User: The target is an HMA domain-containing protein from the Terrabacteria group: MRKITVKIEGMICPMCESHICDAIRKSFLVRKVTASRKAGEAVILADEPVSHEALKRAVDSTGYRVLQVREEPWQKRSLFHRS
The starting binder is a nanobody: QVQLVESGGGLVQAGGSLRLSCAASGFTSPIYHEAWYRQAPGKEREWVAAIIIGIGETKYADSVKGRFTISRDNAKNTVYLQMNSLKPEDTAVYYCYVQDYNEYWGQGTQVTVSA

Here is the predicted structure of the unmutated complex.
């Protein structure tokens, strides 16, 4: 599983968060996506790598500017971890 | 109440075919993704195939490309996995997966491919 963090400029209201999450869900196979205007980012969990360029284009097309895309391995262990 | 009803698993010889079905009901929000996952004994659950509903795109794991086909019957809200040219390494429990704003999993159906 992969964790992708997208730094985003221009999220000024709660509907901006939902709009970005919906745009990502519509275009990419993701397990979970959340967005926070206060943190200025969206966080994505996916089983397969997501093209950073395609992700940038999809988010930019919603009217918000992607500043950075960062990806790292992600693992959730149910035996010793309650997340 | 959301329900996922899987069918079509079974025992088949290598080189054979099976068609899995997953009938989805009770969704009140738009469905974004439909997929199949599988878990072989002693292995982690792995993604097999998916449909991204909004753009109509299908995607496949490298291990199944050219052999498996995912498809959807919109009228029946049912997703299928056509599995051709089956190999013993395809033996696993296959899970239907559907996402609206939440994730939903089927109970799983056993597929066993004998040499």
């Amino acid at each position: 599983m992969r964790k992708i963090t997208v730094k985003i400029e221009g999220m000024i209201c709660p509907m901006c968060e939902s709009h970005i999450c919906d745009a990502i869900r519509k275009s990419f196979l993701v397990r979970k996506v959340t967005a926070s205007r206060k943190a200025g980012e969206a966080v994505i969990l996916a089983d397969e790598p997501v093209s950073h360029e395609a992700l940038k284009r999809a988010v930019d097309s919603t009217g918000y500017r992607v500043l950075q895309v960062r990806e790292e391995p992600w693992q959730k262990r149910s035996l010793f971890h309650r997340s | 109440q959301v329900q996922l009803v899987e069918s079509g698993g079974g025992l088949v010889q290598a080189g054979g075919s099976l068609r899995l079905s997953c009938a989805a009901s009770g969704f009140t929000s738009p469905i974004y993704h439909e997929a199949w996952y599988r878990q072989a004994p002693g292995k982690e659950r792995e993604w097999v195939a998916a449909i991204i509903i909004g753009i109509g795109e299908t995607k496949y794991a490298d291990s199944v490309k050219g052999r498996f086909t995912i498809s959807r019957d919109n009228a029946k809200n049912t997703v299928y996995l056509q599995m051709n040219s089956l190999k013993p390494e395809d033996t696993a429990v296959y899970y239907c997966y559907v996402q609206d704003y939440n994730e939903y999993w089927g109970q799983g159906t056993q597929v066993t491919v004998s040499a």
Where do they meet?

Reply: The site centres on target residues Asp22 to Arg31, plus Asp47 and Glu48. The binder's His33 hydrogen-bonds to the target backbone, while its Trp47, Ala50 and Ile52 gather around target Leu29. Binder Tyr97, Glu103 and Trp105 meet target Arg31. Numbering runs sequentially along each chain, not by an antibody scheme. All structures and outcomes here are predictions, with no measurements behind them.

User: What does His33→Trp + Tyr101→Gln do to the binder?

Reply: It comes out behind in the prediction, so the starting design remains the baseline. His33, in CDR1, hydrogen-bonds to the backbone of target Arg25, Phe28 and Val30, whereas Tyr101, in CDR3, only brushes target Asp22 and Arg25. Tryptophan may be too bulky to keep those bonds, but the design has no reliable pose and neither edit is isolated.

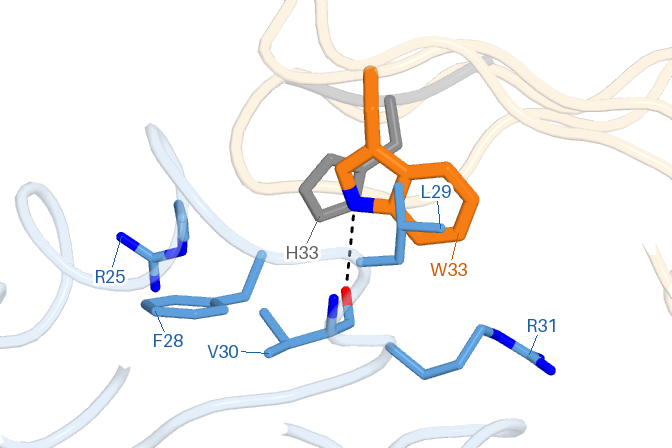
His33→Trp near target Arg25 and Phe28 to Arg31, with the old side chain gray, the new one orange and the target blue. Dashes in these pictures mark polar contacts in a single prediction; some don't hold up in repeat predictions, and the text doesn't count them.

User: What about Tyr32→Trp + Gly54→Glu + Glu103→Arg?

Reply: The calculation strongly disfavors it. Binder Tyr32 normally hydrogen-bonds to target Asp22, Gly54 grazes target Lys26, and Glu103 forms a salt bridge with target Arg31. The new contacts are uncertain, but losing the tyrosine hydroxyl and setting a positive charge against Arg31 are both plausible costs.

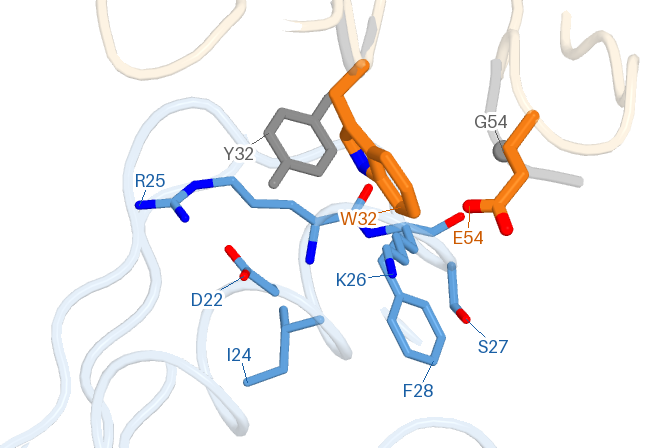
Tyr32→Trp and Gly54→Glu, overlaid on the baseline pose, near target Asp22, Arg25 and Lys26.

User: And His33→Phe + Ala50→Trp + Tyr97→Trp?

Reply: This is a far poorer predicted binder. Phenylalanine lacks the ring nitrogens that His33 uses for hydrogen bonding. The tryptophans add bulk where binder Ala50 meets target Leu29 and Tyr97 meets target Arg31. Crowding is possible, though no dependable pose shows it.

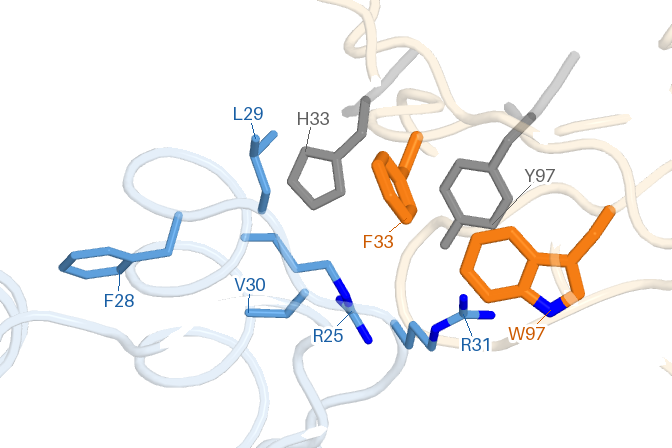
His33→Phe and Tyr97→Trp beside target Arg25 and Phe28 to Arg31.

User: How does Gly54→Ala + Gly56→Asp fare?

Reply: It comes out ahead in the prediction and becomes the baseline. In CDR2, Ala54 rests against target Lys26, which glycine hardly reaches, while position 56 has no lasting target contact before or after. The added methyl may improve the fit, and replacing glycines may steady the loop, but the two edits cannot be separated.

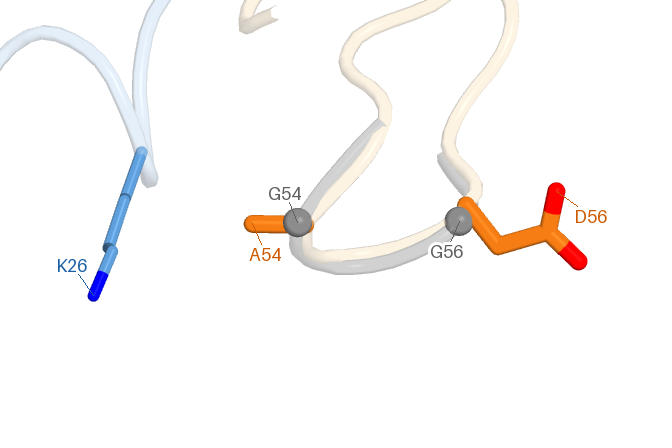
Gly54→Ala and Gly56→Asp with target Lys26.

User: What happens with His33→Ile + Glu103→Asp?

Reply: By the model, it is much less likely to bind. Isoleucine's side chain cannot replace histidine's hydrogen bonds to the target backbone. Aspartate keeps the charge that pairs with target Arg31 but has less reach. The pose is unresolved, so both explanations are inferences.

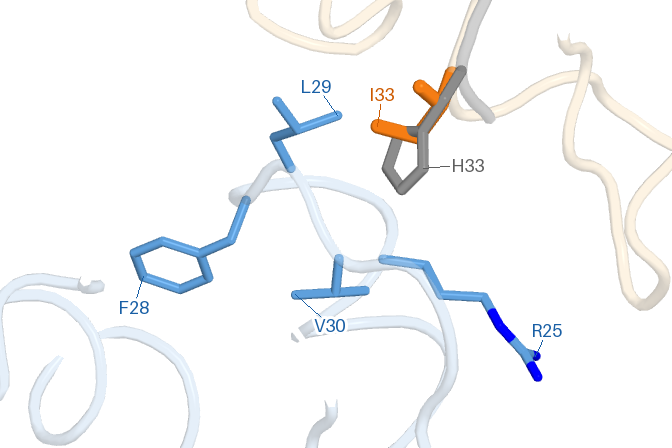
His33→Ile beside target Arg25, Phe28, Leu29 and Val30.

User: And Tyr97→Pro + Tyr101→Asp?

Reply: It falls far behind in the prediction. Proline removes the aromatic ring lying against target Arg31 and may distort the backbone at the base of CDR3. Aspartate replaces a tyrosine that only skims target Arg25. Neither new residue can be placed with confidence.

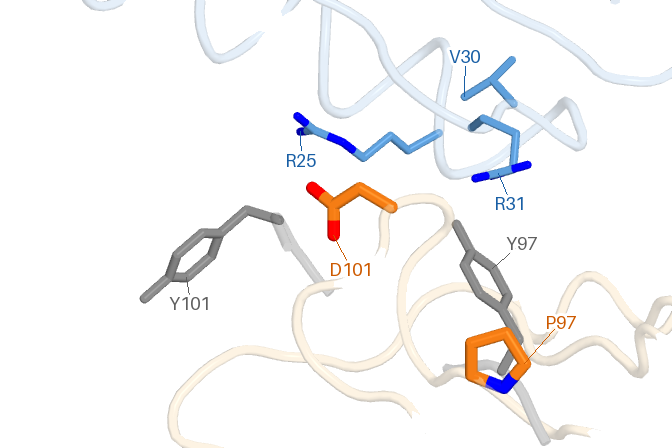
Tyr97→Pro and Tyr101→Asp, overlaid on the baseline pose, near target Arg25, Val30 and Arg31.

User: What about Tyr32→Leu + Ala54→Ile + Tyr101→His?

Reply: This design is heavily disfavored by the calculation. Binder Tyr32 lies against target Asp22, Arg25 and Lys26, and leucine cannot supply its hydrogen bond to Asp22. Ile54 adds bulk near target Lys26, while His101 alters a marginal contact. Without a trustworthy pose, the cause stays open.

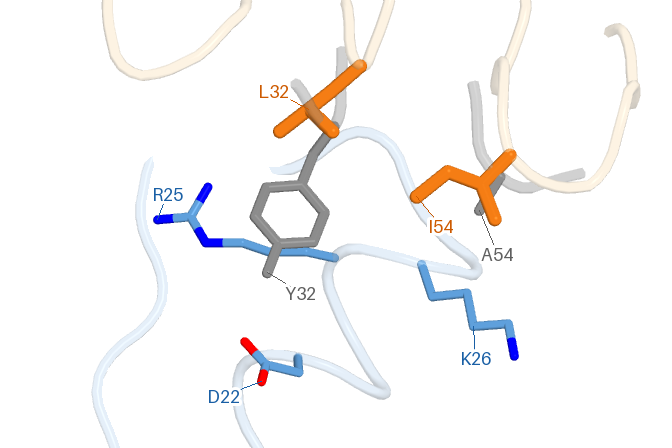
Tyr32→Leu and Ala54→Ile near target Asp22, Arg25 and Lys26.

User: How does Ala54→Glu + Ile55→Phe compare?

Reply: It is a poorer predicted binder than the baseline. Binder positions 54 and 55 still touch target Lys26 and Ser27 respectively, but the glutamate gains no salt bridge. Binder His33 picks up packing with target Phe28 and loses its hydrogen bond to target Val30, suggesting that the larger side chains shift the fit.

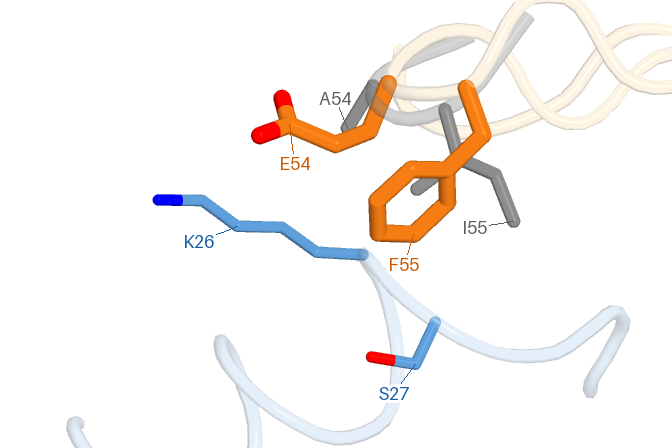
Ala54→Glu and Ile55→Phe with target Lys26 and Ser27.

User: And His33→Tyr + Ala54→Gly + Gln99→Arg?

Reply: The prediction puts it far behind. Binder Gln99 hydrogen-bonds to the backbone of target Val30 and Arg31, so this design replaces that residue as well as His33, and removes the methyl facing target Lys26. Larger side chains may fit poorly along the target backbone, although their placement is uncertain.

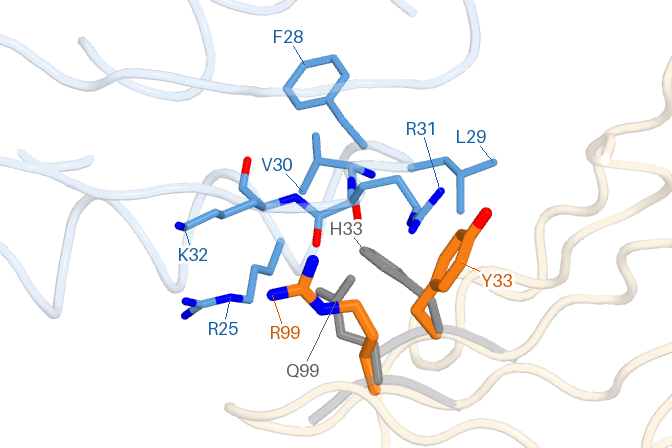
His33→Tyr and Gln99→Arg, overlaid on the baseline pose, near target Arg25 and Phe28 to Lys32.

User: What does His33→Phe + Lys59→Tyr + Tyr101→Asp give?

Reply: A design much less likely to bind, by the model. Binder Lys59 only brushes target Leu29 and Glu48, and Tyr101 is similarly peripheral. Losing His33's hydrogen bonds is the likeliest explanation, but no clear pose emerges to support it.

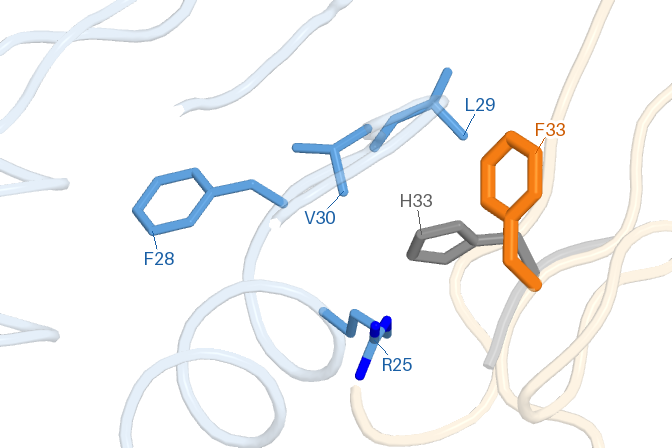
His33→Phe, overlaid on the baseline pose, near target Arg25 and Phe28 to Val30.

User: What about His33→Tyr alone?

Reply: It is strongly disfavored by the calculation. Tyrosine still sits against target Leu29 and Val30 and bonds to the Val30 backbone, but the bonds to target Arg25 and Phe28 disappear. This isolates position 33 and suggests that an aromatic ring is not enough. Histidine's compact ring, able to donate and accept hydrogen bonds, seems to match this stretch of backbone.

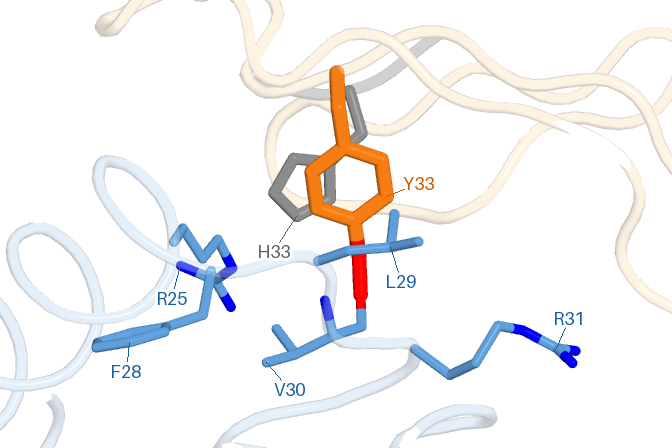
His33→Tyr beside target Arg25 and Phe28 to Arg31.

User: And Tyr101→Gly alone?

Reply: The calculation favors it, and Gly101 joins the baseline. Tyrosine and glycine both make only glancing contact with target Arg25, so the contacts do not explain the gain. Glycine may let CDR3 turn more easily.

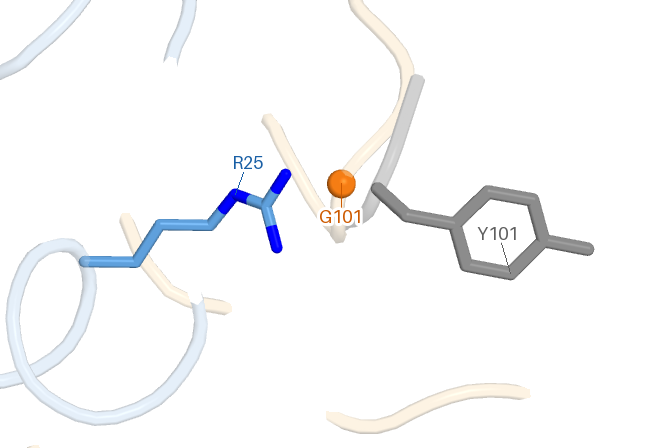
Tyr101→Gly near target Arg25.

User: How does Glu34→Leu + Ile53→Val + Gln99→Asn fare?

Reply: It is a better predicted binder, and all three edits carry forward. The shorter Asn99 keeps the backbone bond to target Arg31 but not the one to Val30. Binder positions 34 and 53 have no persistent target contact before or after. Elsewhere, binder His33 gains packing against target Arg25, while binder Lys59 loses a salt bridge with target Glu48. These mixed changes neither clearly explain the gain nor single out an edit.

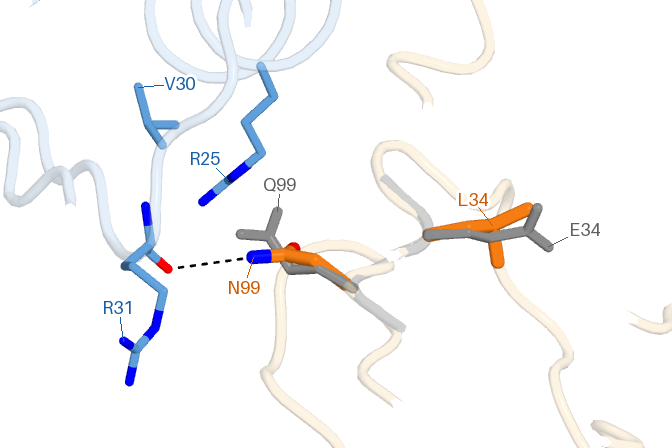
Gln99→Asn and Glu34→Leu with target Arg25, Val30 and Arg31.

User: What about Ile55→Asn + Lys59→Trp + Tyr97→Glu?

Reply: It comes out far behind in the prediction. Polar side chains replace Ile55 against target Ser27 and Tyr97 against target Arg31, while Trp59 adds bulk near target Leu29. Glutamate could in principle pair with that arginine, but no convincing pose appears. Lost packing may outweigh any attraction.

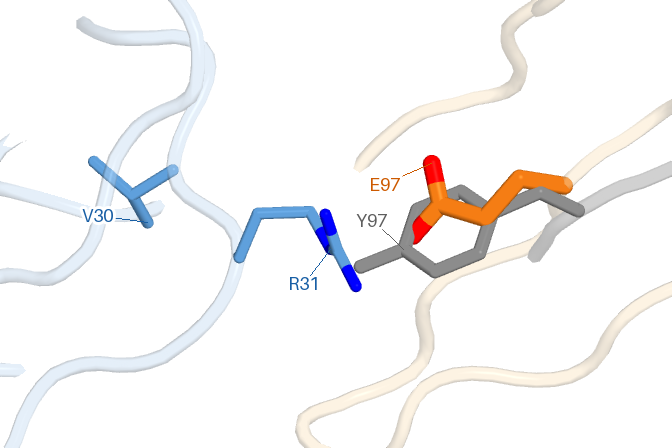
Tyr97→Glu near target Val30 and Arg31.

User: And Ile55→Pro + Glu103→Asp?

Reply: The model rates it much less likely to bind. Asp103 keeps the salt bridge to target Arg31 but no longer lies against it, and Pro55 loses contact with target Ser27. Also gone are binder Ile52's contact with Ser27, Ala54's with target Lys26, and His33's bond to target Val30. Proline may reshape CDR2, though the shorter acid could contribute too.

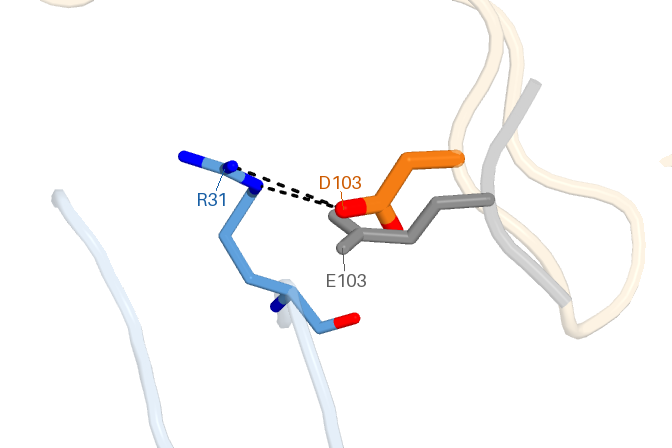
Glu103→Asp beside target Arg31.

User: What does Pro30→Ile + Thr58→Leu do?

Reply: It comes out about level in the prediction, so the baseline stays. Ile30, in CDR1, lightly touches target Asp22 and Lys26, where proline has no consistent contact. Position 58, in CDR2, makes no lasting contact either way. Extra hydrophobic surface at these margins appears to add little.

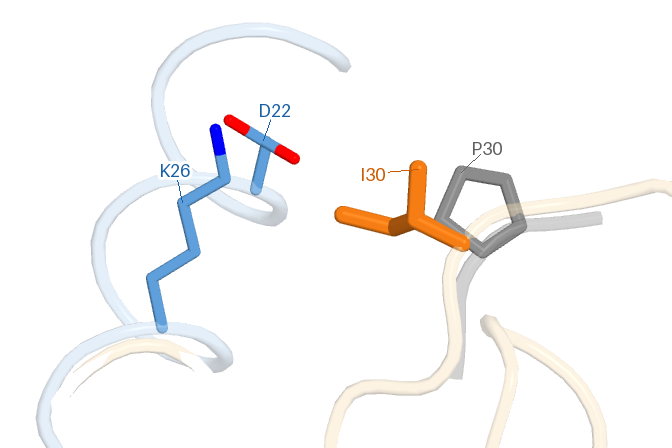
Pro30→Ile near target Asp22 and Lys26.

User: Which design is best overall?

Reply: The one carrying Glu34→Leu + Ile53→Val + Gly54→Ala + Gly56→Asp + Gln99→Asn + Tyr101→Gly. It is a far better predicted binder than the start, with a confidently modelled interface.
Its sequence is: QVQLVESGGGLVQAGGSLRLSCAASGFTSPIYHLAWYRQAPGKEREWVAAIIVAIDETKYADSVKGRFTISRDNAKNTVYLQMNSLKPEDTAVYYCYVNDGNEYWGQGTQVTVSA

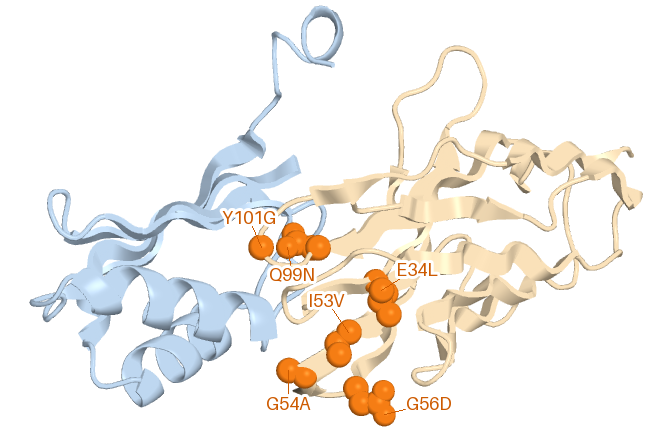
The whole final complex, with the target pale blue, the binder pale orange and the side chains that differ from the start as orange spheres.

User: What does this target want from a binder?

Reply: Most clearly, the predictions favor histidine at binder position 33, bonding to the backbone of target Arg25, Phe28 and Val30. Every design replacing it falls behind, although only tyrosine is tried alone.

The favored designs also keep tyrosines at binder positions 32 and 37, hydrogen-bonding to target Asp22 and Asp47 respectively. Nonpolar Trp47, Ala50 and Ile52 surround target Leu29, and Ile55 covers target Ser27. Target Arg31 is met by the binder's aromatic Tyr97 and Trp105, its acidic Glu103, and an amide at 99 that bonds to the backbone. These preferences rest on contacts and, where tried, combined edits.

At the edges, the predictions favor small residues: glycine at binder position 101 and, together with Asp56, alanine at 54. They disfavor designs that add bulk at 50, 54 or 55, put proline at 55 or 97, or shorten or reverse the charge of Glu103, though each of those changes comes with others.